Designing an antibody Fv against a Spirochaetota anti-sigma factor antagonist

Target sequence: MEYHIEERKDVIIIYCQERLDINSSWSLEEEVMEKIDKNFKYFVFEFTNTQYISSSGIRVIVSTHNKLKSRGGALYLANPSDSVRVILKLVELEGILNIVDSLETALNAINEKRK

Starting antibody: VH: QVQLQESGPGLVAPSQSLSITCTVSGFSLKDYAVNWVRQPPGKGLEWLGMIDEEGETVYNSALKSRLSISKDNSKSQVFLKMNSLHTDDTARYYCARGHFLGLDYWGQGTTVTVSS VL: DIVLTQSPASLSASVGETVTITCRASGNIWGLVAWYQQKQGKSPQLLVYYATRLKDGVPSRFSGSGSGTQYSLKINSLQPDDFGSYYCQHDDKRSTFGGGTKLEIK

Here is the predicted structure of the unmutated complex.
């Protein structure tokens, strides 16, 4: 299934699927790499509809975070559900990843980072 | 308390199939991936494949044609099958819990000897 | 597929010394590296994940570092209990292990 992707200026917003399993995680990584190859370095993963993230999904999130950081950019995780928050706590990544409670908060943070 | 335990045939003839069962306790197979790793005598670790929380599998590309991993969540069991055995498949076979960036719990392993 | 090359293949060191084991990847692995200790006759045990994070219960004299294609495991103040083999692992779509390093305590 294709991802819903929105481009706002230099920010890529990817609306993630209900489940980030192996296949959807590989598809997410492909979309991310395609945009990175076009020199985008600010991304938001929109988790409003996401209820589950597999180990593969976590690996893609971590890889994307590190790739973007190395390019002077950033990844934000917006609107995680309670179930996704539990997973992120279990993996001890909440302190490393940029987790925000709204898309607007992510966009504001990106704007501040560019200044 | 997280535990994994492998149960296998011990001795198997060449060209036959190997079946190993990994029985887990202390966690749900719906929440964690399980990986299979083997170690020939005196040699290093070789990753065989994994089955994720959703039942999707990934295999070592060199062994994919001979491997099958499946699970039964209600029985807390993961199954490894390997076809067309060679003497080079003699090894200790481990199952290990994959949770976020590492294999955090391992079974004790079971030795499988492939000999004519 | 990513290939991991560990070095050295074996080394001997005295109790109290500091040793470093290296793992070189054939491509950028973005910190997705784990390290394992395997004592003679035992199952491997996870020491470090995400390149630098110690698993709970692992002594602080162990540390992981690195980025890109180069990663290291450092053991400060070697203890007799540190004898064994050490493996790095990259875990992404497919997983792979390094060839291992055998550490012998003099």
């Amino acid at each position: 299934m294709e991802y819903h992707i929105e481009e706002r200026k230099d920010v890529i917003i990817i609306y993630c699927q209900e489940r980030l399993d192996i296949n959807s995680s590989w598809s997410l990584e492909e979309e991310v790499m395609e945009k990175i190859d076009k020199n985008f370095k600010y991304f938001v993963f929109e988790f409003t509809n996401t209820q589950y993230i597999s180990s593969s999904g976590i690996r893609v999130i971590v890889s994307t975070h590190n790739k973007l950081k190395s390019r002077g950019g950033a990844l934000y995780l917006a609107n995680p559900s309670d179930s996704v928050r539990v997973i992120l706590k279990l993996v001890e990544l909440e302190g490393i990843l940029n987790i925000v409670d709204s898309l607007e908060t992510a966009l504001n943070a990106i704007n501040e980072k560019r200044k | 308390q997280v535990q994994l335990q492998e149960s296998g045939p011990g001795l198997v003839a060449p060209s036959q199939s190997l079946s190993i069962t990994c029985t887990v306790s202390g966690f749900s197979l719906k929440d964690y991936a399980v990986n299979w790793v083997r170690q020939p005598p005196g040699k290093g670790l070789e990753w065989l494949g994994m089955i994720d929380e959703e039942g999707e599998t990934v295999y070592n590309s060199a062994l994919k044609s001979r491997l099958s991993i499946s699970k039964d969540n209600s029985k807390s069991q993961v199954f490894l099958k390997m076809n067309s055995l060679h003497t080079d498949d003699t090894a200790r076979y481990y199952c290990a819990r994959g949770h976020f960036l590492g294999l955090d719990y391992w079974g004790q392993g079971t030795t499988v000897t492939v000999s004519s | 597929d990513i290939v991991l090359t560990q070095s050295p293949a074996s080394l001997s060191a005295s109790v109290g010394e500091t040793v470093t084991i290296t793992c070189r990847a054939s491509g950028n692995i973005w910190g997705l590296v784990a390290w394992y200790q395997q004592k003679q006759g035992k199952s491997p045990q996870l020491l470090v994940y995400y390149a630098t994070r110690l698993k709970d219960g692992v002594p602080s004299r162990f540390s992981g570092s690195g980025s890109g294609t180069q990663y290291s495991l450092k053991i400060n103040s070697l203890q007799p209990d540190d004898f064994g083999s050490y493996y790095c692992q990259h875990d992404d779509k497919r997983s792979t292990f390094g060839g291992g390093t055998k550490l012998e305590i003099k």

The target is an anti-sigma factor antagonist from Spirochaetota. Its mostly helical site combines nonpolar surfaces (Ile22 and Trp26, and a patch including Val62, Val91, Leu93 and Ile96), a polar run from Ser54 to Ser56, and charged residues such as Arg19, Asp21, Glu29, Glu30 and Arg59.

Antibody residues carry H: or L: for the heavy or light chain, target residues have no prefix, and numbering is sequential along each chain. Each mutant is compared with the parent sequence, the best design so far. Structures and binding changes are computed, not measured, and reflect how a prediction model judges each interface.

What is your verdict on H:Leu101 to Ile, L:Asp91 to Tyr and L:Asp92 to Asn: a help, a hindrance or neither? A large hindrance to predicted binding. In the parent, H:Leu101 in CDR-H3 grazes Arg59, while in CDR-L3 L:Asp91 forms a salt bridge with Arg59 and L:Asp92 lies near the like-charged Glu29. The mutant cannot be placed reliably, so its contacts are unknown. Removing negative charge near Arg59 may be responsible, but no mutation is isolated.

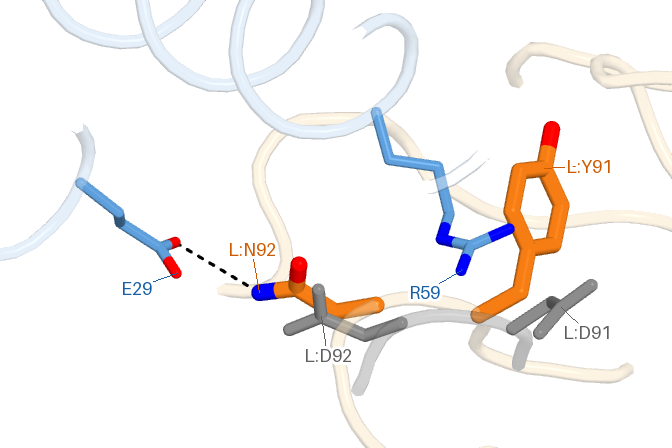
L:Asp92 to Asn and L:Asp91 to Tyr near Glu29 and Arg59, with old side chains gray, new ones orange and target residues blue. These views use one predicted model apiece and draw its polar contacts as dashes; the description keeps to bonds found in a majority of the models.

Is H:Gly98 to Asn an upgrade over the parent sequence? Yes, it is a predicted upgrade, and it is carried forward. This CDR-H3 glycine has no lasting contact, and asparagine only brushes Ser55. Nearby, H:Leu101 gains packing on Leu93, although H:Glu54 leaves Tyr52. Direct contacts explain little here; replacing a flexible glycine may help settle the loop.

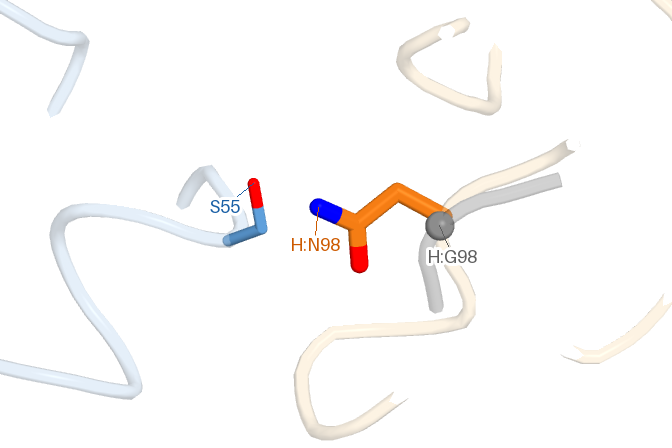
H:Gly98 to Asn beside Ser55.

Would a mutant with H:Phe100 to Trp, H:Leu101 to Phe and L:Asp91 to Ser be preferred over the parent? No, the parent is predicted to bind far better. In CDR-H3, tryptophan keeps the phenylalanine's contacts with Ser55, Ile58 and Val91 but loses Ser54 and Ile87. H:Phe101 adds Val62, and L:Ser91 skims Arg59 as the aspartate does in this parent. Light-chain packing on Val62, Ser63 and Ile96 is lost, suggesting that the larger rings displace their neighbours.

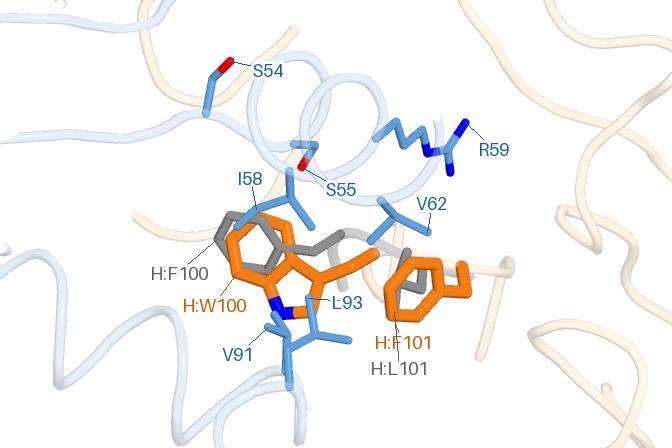
H:Phe100 to Trp and H:Leu101 to Phe among Ser55, Ile58, Val62, Val91 and Leu93.

Is binding lost with H:Asp52 to Glu? No, predicted binding is preserved, and with no clear gain the parent stays. The CDR-H2 aspartate rests on Ile22. The longer glutamate also hydrogen-bonds to Ser54, Ser56 and the backbone of Ile22. These bonds may only repay the cost of taking a charged group out of water.

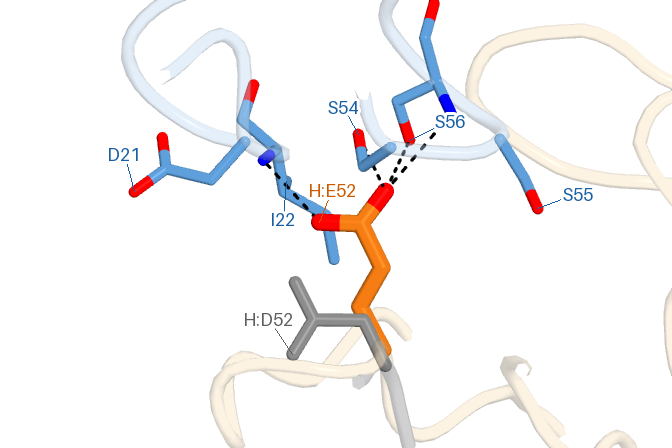
H:Asp52 to Glu near Ile22, Ser54 and Ser56.

If we swap in H:Tyr32 to Leu, L:Tyr50 to Phe and L:Asp92 to Asn, does the antibody hold on any differently? Yes, its predicted hold weakens. In CDR-H1, leucine loses the tyrosine's faint contact with Leu90. In CDR-L2, phenylalanine gives up a hydrogen bond to Asn66 and adds packing on Leu93. L:Asp92 forms a salt bridge with Arg59 in this parent, which neutral asparagine cannot keep. That loss is a plausible cause, though it is not tested alone.

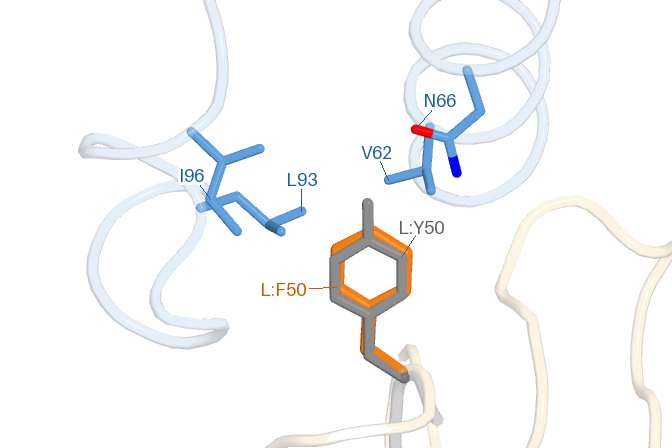
L:Tyr50 to Phe with Val62, Asn66, Leu93 and Ile96.

Do H:Ala33 to His and L:Leu32 to Trp together help, hinder or do neither? They greatly hinder predicted binding. H:Ala33 in CDR-H1 just reaches Ser55, and L:Leu32 in CDR-L1 lies against Val62. No dependable binding arrangement emerges for the mutant. Both replacements are much bulkier, so crowding at either position is possible.

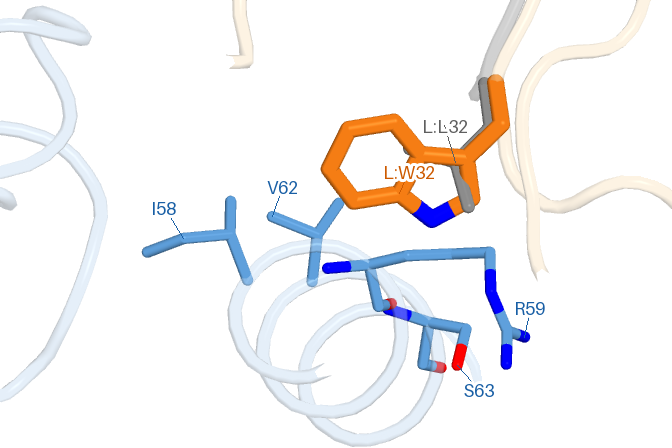
L:Leu32 to Trp, overlaid on the parent's pose, near Ile58, Arg59, Val62 and Ser63.

Is H:Phe100 to Leu with L:Asp92 to Trp an upgrade? No, it is a predicted downgrade. The phenylalanine spans Ser54, Ser55, Ile58, Ile87 and Val91, whereas leucine keeps only Val91. Tryptophan spreads over Glu29, Ser56, Arg59 and Val60 but sacrifices the salt bridge to Arg59. The added surface apparently cannot make up for what the pair removes.

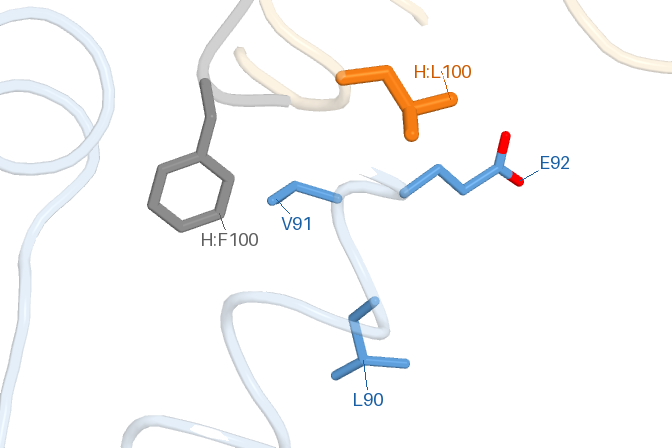
H:Phe100 to Leu near Leu90, Val91 and Glu92, with the parent overlaid on the mutant's pose.

Would H:Tyr32 to Trp, H:Val58 to Leu and L:Tyr50 to Phe be preferred for engaging the target? No, the parent is expected to bind better. Tryptophan makes fuller contact with Leu90, and leucine in CDR-H2 keeps the valine's partners, Ile22 and Trp26. Phenylalanine touches Asn66 but lacks the hydroxyl to hydrogen-bond with it. With packing retained or extended, the contacts do not single out a cause.

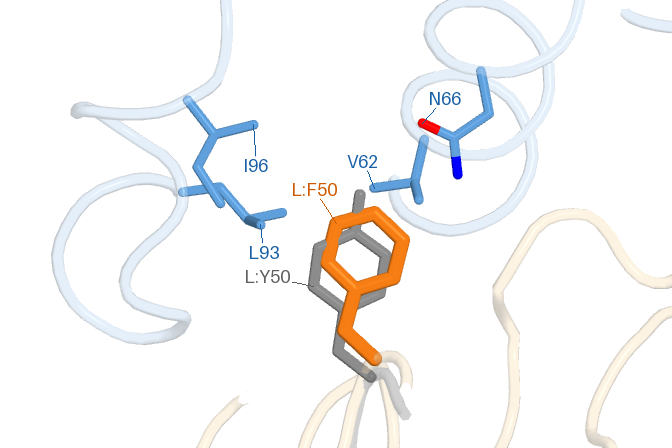
L:Tyr50 to Phe beside Val62, Asn66, Leu93 and Ile96.

Is binding lost with L:Tyr50 to Leu? No, it is predicted to stay about the same, and the parent is kept. Leucine only grazes Val62 and Ile96, where tyrosine packs, and cannot hydrogen-bond to Asn66. Both ring and hydroxyl therefore seem dispensable, which cautions against blaming the missing hydroxyl for the results with L:Phe50.

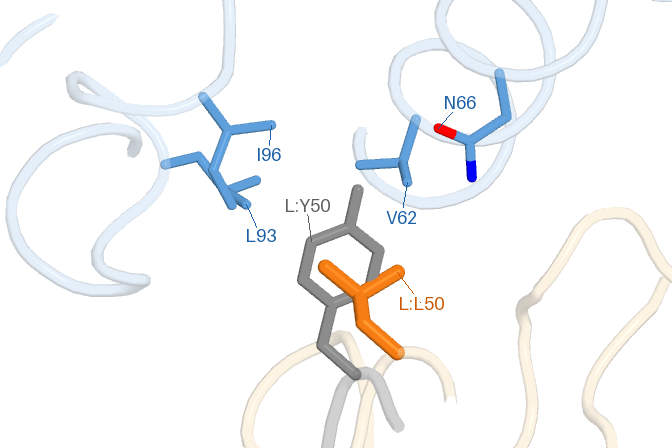
L:Tyr50 to Leu with Val62, Asn66, Leu93 and Ile96.

With H:Glu54 to Asp and L:Lys93 to Arg, does the antibody hold on any differently? Yes, it is predicted to hold on better, and both mutations join the parent sequence. In CDR-H2, the shorter acid keeps the salt bridge to Arg19. In CDR-L3, lysine simply lies on Trp26, while arginine also hydrogen-bonds to that residue's backbone and forms salt bridges with Glu29 and Glu30. Its broad, positive guanidinium group suits this acidic patch, although either mutation could contribute to the gain.

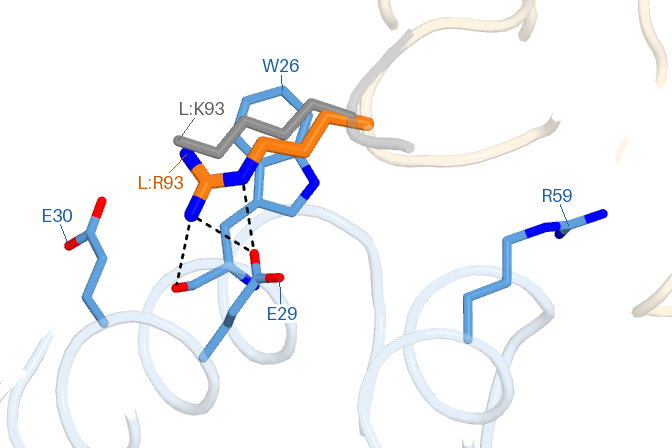
L:Lys93 to Arg among Trp26, Glu29, Glu30 and Arg59.

How would you judge H:Glu53 to Leu, H:Phe100 to Asn and L:Arg93 to Gly: help, hindrance or neither? A severe hindrance, by prediction. The mutations remove the CDR-H2 acid that hydrogen-bonds to Tyr52, the ring that covers Ile58, Ile87, Leu90 and Val91, and the charge that pairs with Glu29 and Glu30. No trustworthy complex is obtained, so the damage cannot be divided among them.

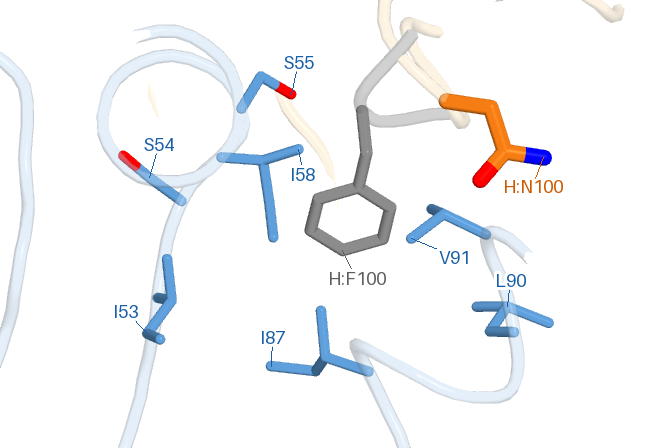
H:Phe100 to Asn, overlaid on the parent's pose, near Ser55, Ile58, Ile87, Leu90 and Val91.

Is H:Asp52 to Glu an upgrade over the current parent sequence? No, here it is a predicted downgrade. Glutamate again reaches Ser54 and Ser56, but it gives up the bond that aspartate now makes to the Ile22 backbone. H:Asp31 also loses a hydrogen bond to Tyr52, and H:Glu53 stops packing on Tyr52 and Ser54. A formerly neutral mutation may turn costly when the parent has different contacts to lose.

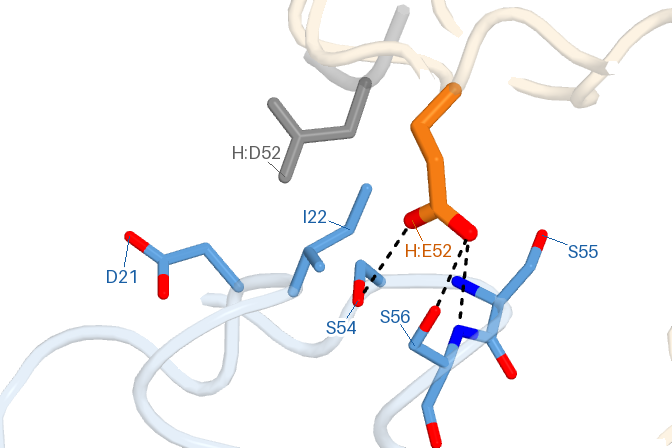
H:Asp52 to Glu beside Asp21, Ile22 and Ser54 to Ser56.

Would a mutant with L:Trp30 to Asn and L:Leu32 to Ile be preferred? No, the parent has the better computed binding. In CDR-L1, tryptophan lies across Ser63, Asn66 and Lys67. Asparagine gains a hydrogen bond to Ser63 but no longer packs against the other two, while isoleucine keeps Val62 and trades Arg59 for Ser63. Reduced coverage of this helix may be the cost, though heavy-chain contacts also slip.

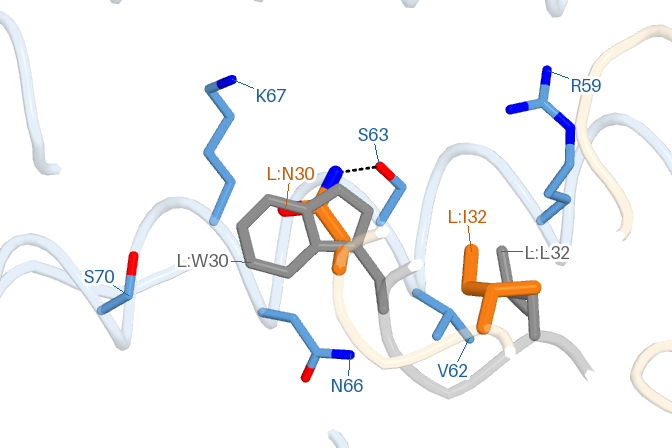
L:Trp30 to Asn and L:Leu32 to Ile along Arg59, Val62, Ser63, Asn66 and Lys67.

Is binding lost with H:Asp52 to Asn? Yes, predicted binding declines sharply. Neutralising an acid near Asp21 should relieve repulsion, and asparagine still touches Ile22. However, the bond to the Ile22 backbone disappears, H:Asp54 loses packing on Arg19 and Asp21, and H:Glu56 loses its bond to the Asn23 backbone. The carboxylate may help position CDR-H2, which would fit the milder effects of glutamate.

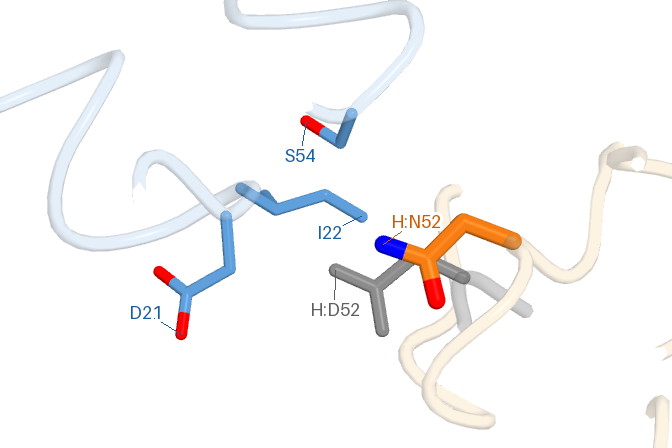
H:Asp52 to Asn near Asp21, Ile22 and Ser54.

If we swap in H:Asp52 to Glu, L:Trp30 to Tyr and L:Asp91 to Trp, does the hold change? Yes, the modelled hold improves, and all three are carried forward. Glutamate exchanges the Ile22 backbone bond for bonds to Ser54 and Ser56, and tyrosine preserves aromatic packing on Asn66 and Lys67. L:Trp91 gives up a salt bridge to Arg59 but lies across Ser55, Ser56 and Arg59, while L:Asp92 supplies a negative partner for that arginine. Since glutamate alone is unfavourable in the same parent, the gain seems to need at least one light-chain mutation.

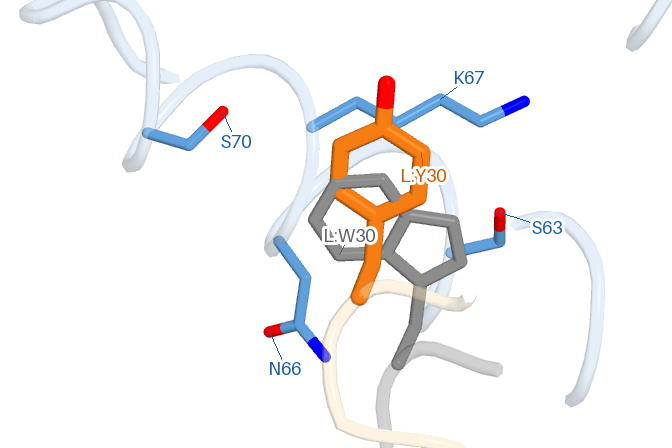
L:Trp30 to Tyr beside Ser63, Asn66, Lys67 and Ser70.

Are H:Val58 to Ala, H:Leu101 to Ile and L:Ile29 to Leu a help, a hindrance or neither? A major hindrance to computed binding. Alanine keeps Trp26 but falls short of Ile22, and isoleucine loses the contact H:Leu101 makes with Arg59. Neither L:Ile29 nor its replacement in CDR-L1 steadily touches the target. The lost packing points toward the heavy chain, without separating its mutations.

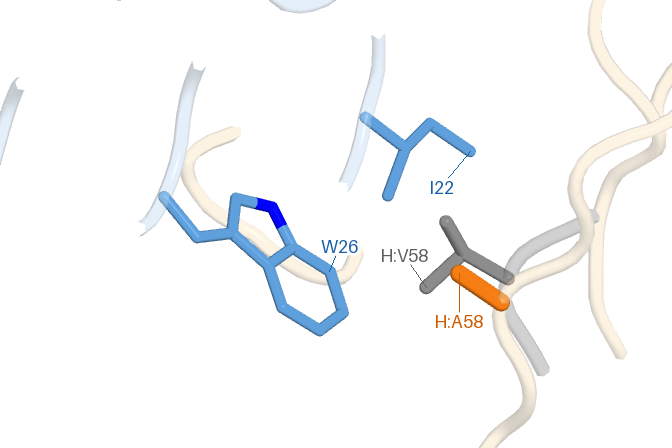
H:Val58 to Ala with Ile22 and Trp26.

Is L:Thr52 to Asn an upgrade? No, it is predicted to be a sideways move, and the parent stays. Neither side chain at this CDR-L2 position makes lasting contact with the target, so exchanging one small polar group for another probably leaves the interface undisturbed.

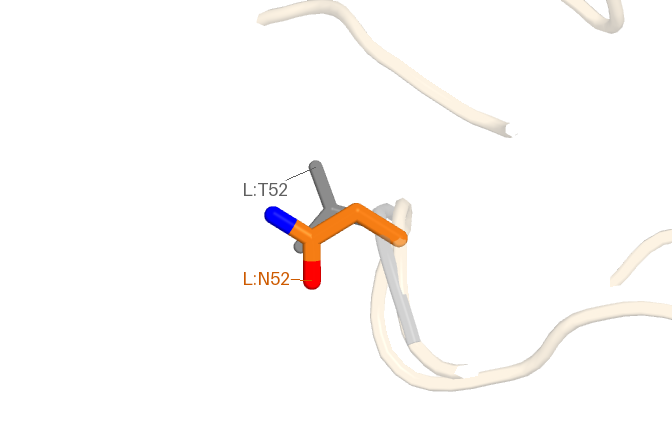
L:Thr52 to Asn, with no target residue close enough to draw.

Would H:Val58 to Ala alone be preferred over the parent? No, the parent is predicted to bind far better. The branched valine spans Ile22 and Trp26, whereas alanine reaches only Trp26. This mutation suffices for a large loss, probably by leaving a gap in the nonpolar packing, and could account for the earlier triple mutant that contains it.

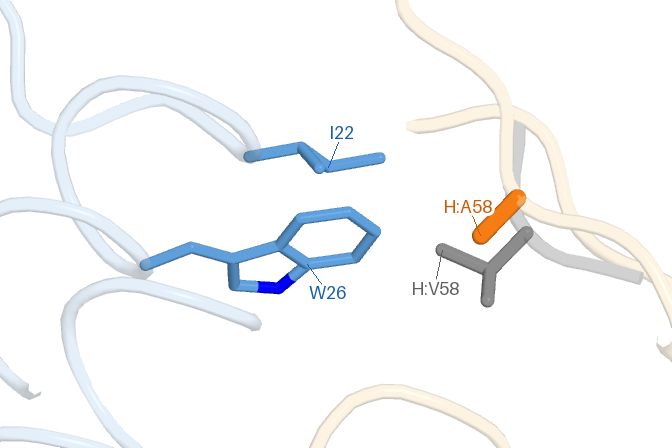
H:Val58 to Ala beside Ile22 and Trp26.

The best design overall carries H:Asp52 to Glu, H:Glu54 to Asp, H:Gly98 to Asn, L:Trp30 to Tyr, L:Asp91 to Trp and L:Lys93 to Arg. It is predicted to bind far better than the starting antibody, with a confidently modelled interface.

Final antibody: VH: QVQLQESGPGLVAPSQSLSITCTVSGFSLKDYAVNWVRQPPGKGLEWLGMIEEDGETVYNSALKSRLSISKDNSKSQVFLKMNSLHTDDTARYYCARNHFLGLDYWGQGTTVTVSS VL: DIVLTQSPASLSASVGETVTITCRASGNIYGLVAWYQQKQGKSPQLLVYYATRLKDGVPSRFSGSGSGTQYSLKINSLQPDDFGSYYCQHWDRRSTFGGGTKLEIK

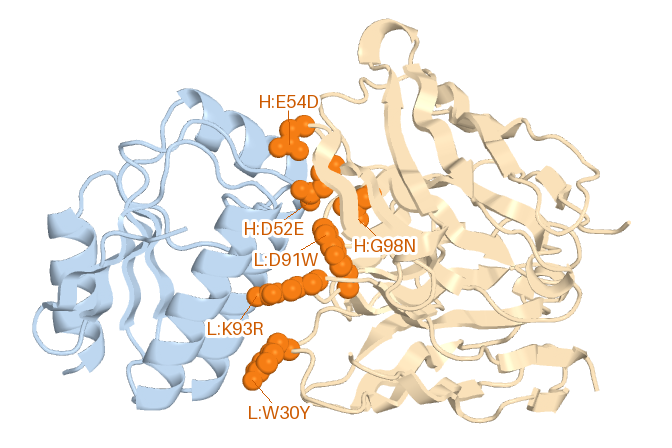
The final complex, with the target pale blue, the antibody pale orange and side chains that differ from the start as orange spheres.

For this target, the predictions most clearly favour H:Val58 spanning Ile22 and Trp26, an acid at H:52, and asparagine over glycine at H:98, each supported by a single mutation. Whether that acid should be aspartate or glutamate depends on the rest of the design.

Combined mutations give less certain support to L:Arg93 against Trp26, Glu29 and Glu30, to L:Trp91 and L:Asp92 around Arg59, and to an aromatic ring at L:30 over Asn66 and Lys67. They also favour H:Phe100 on the nonpolar patch around Val91, and are consistent with H:Glu53 beside the serines and an acid at H:54 facing Arg19.

L:50 tolerates leucine and L:52 tolerates asparagine, without predicted gain. The predictions argue against shrinking H:Val58 or neutralising H:52 and, more tentatively, against replacing H:Phe100, removing the charge of L:Asp92, or placing bulky rings at H:33, H:101 or L:32.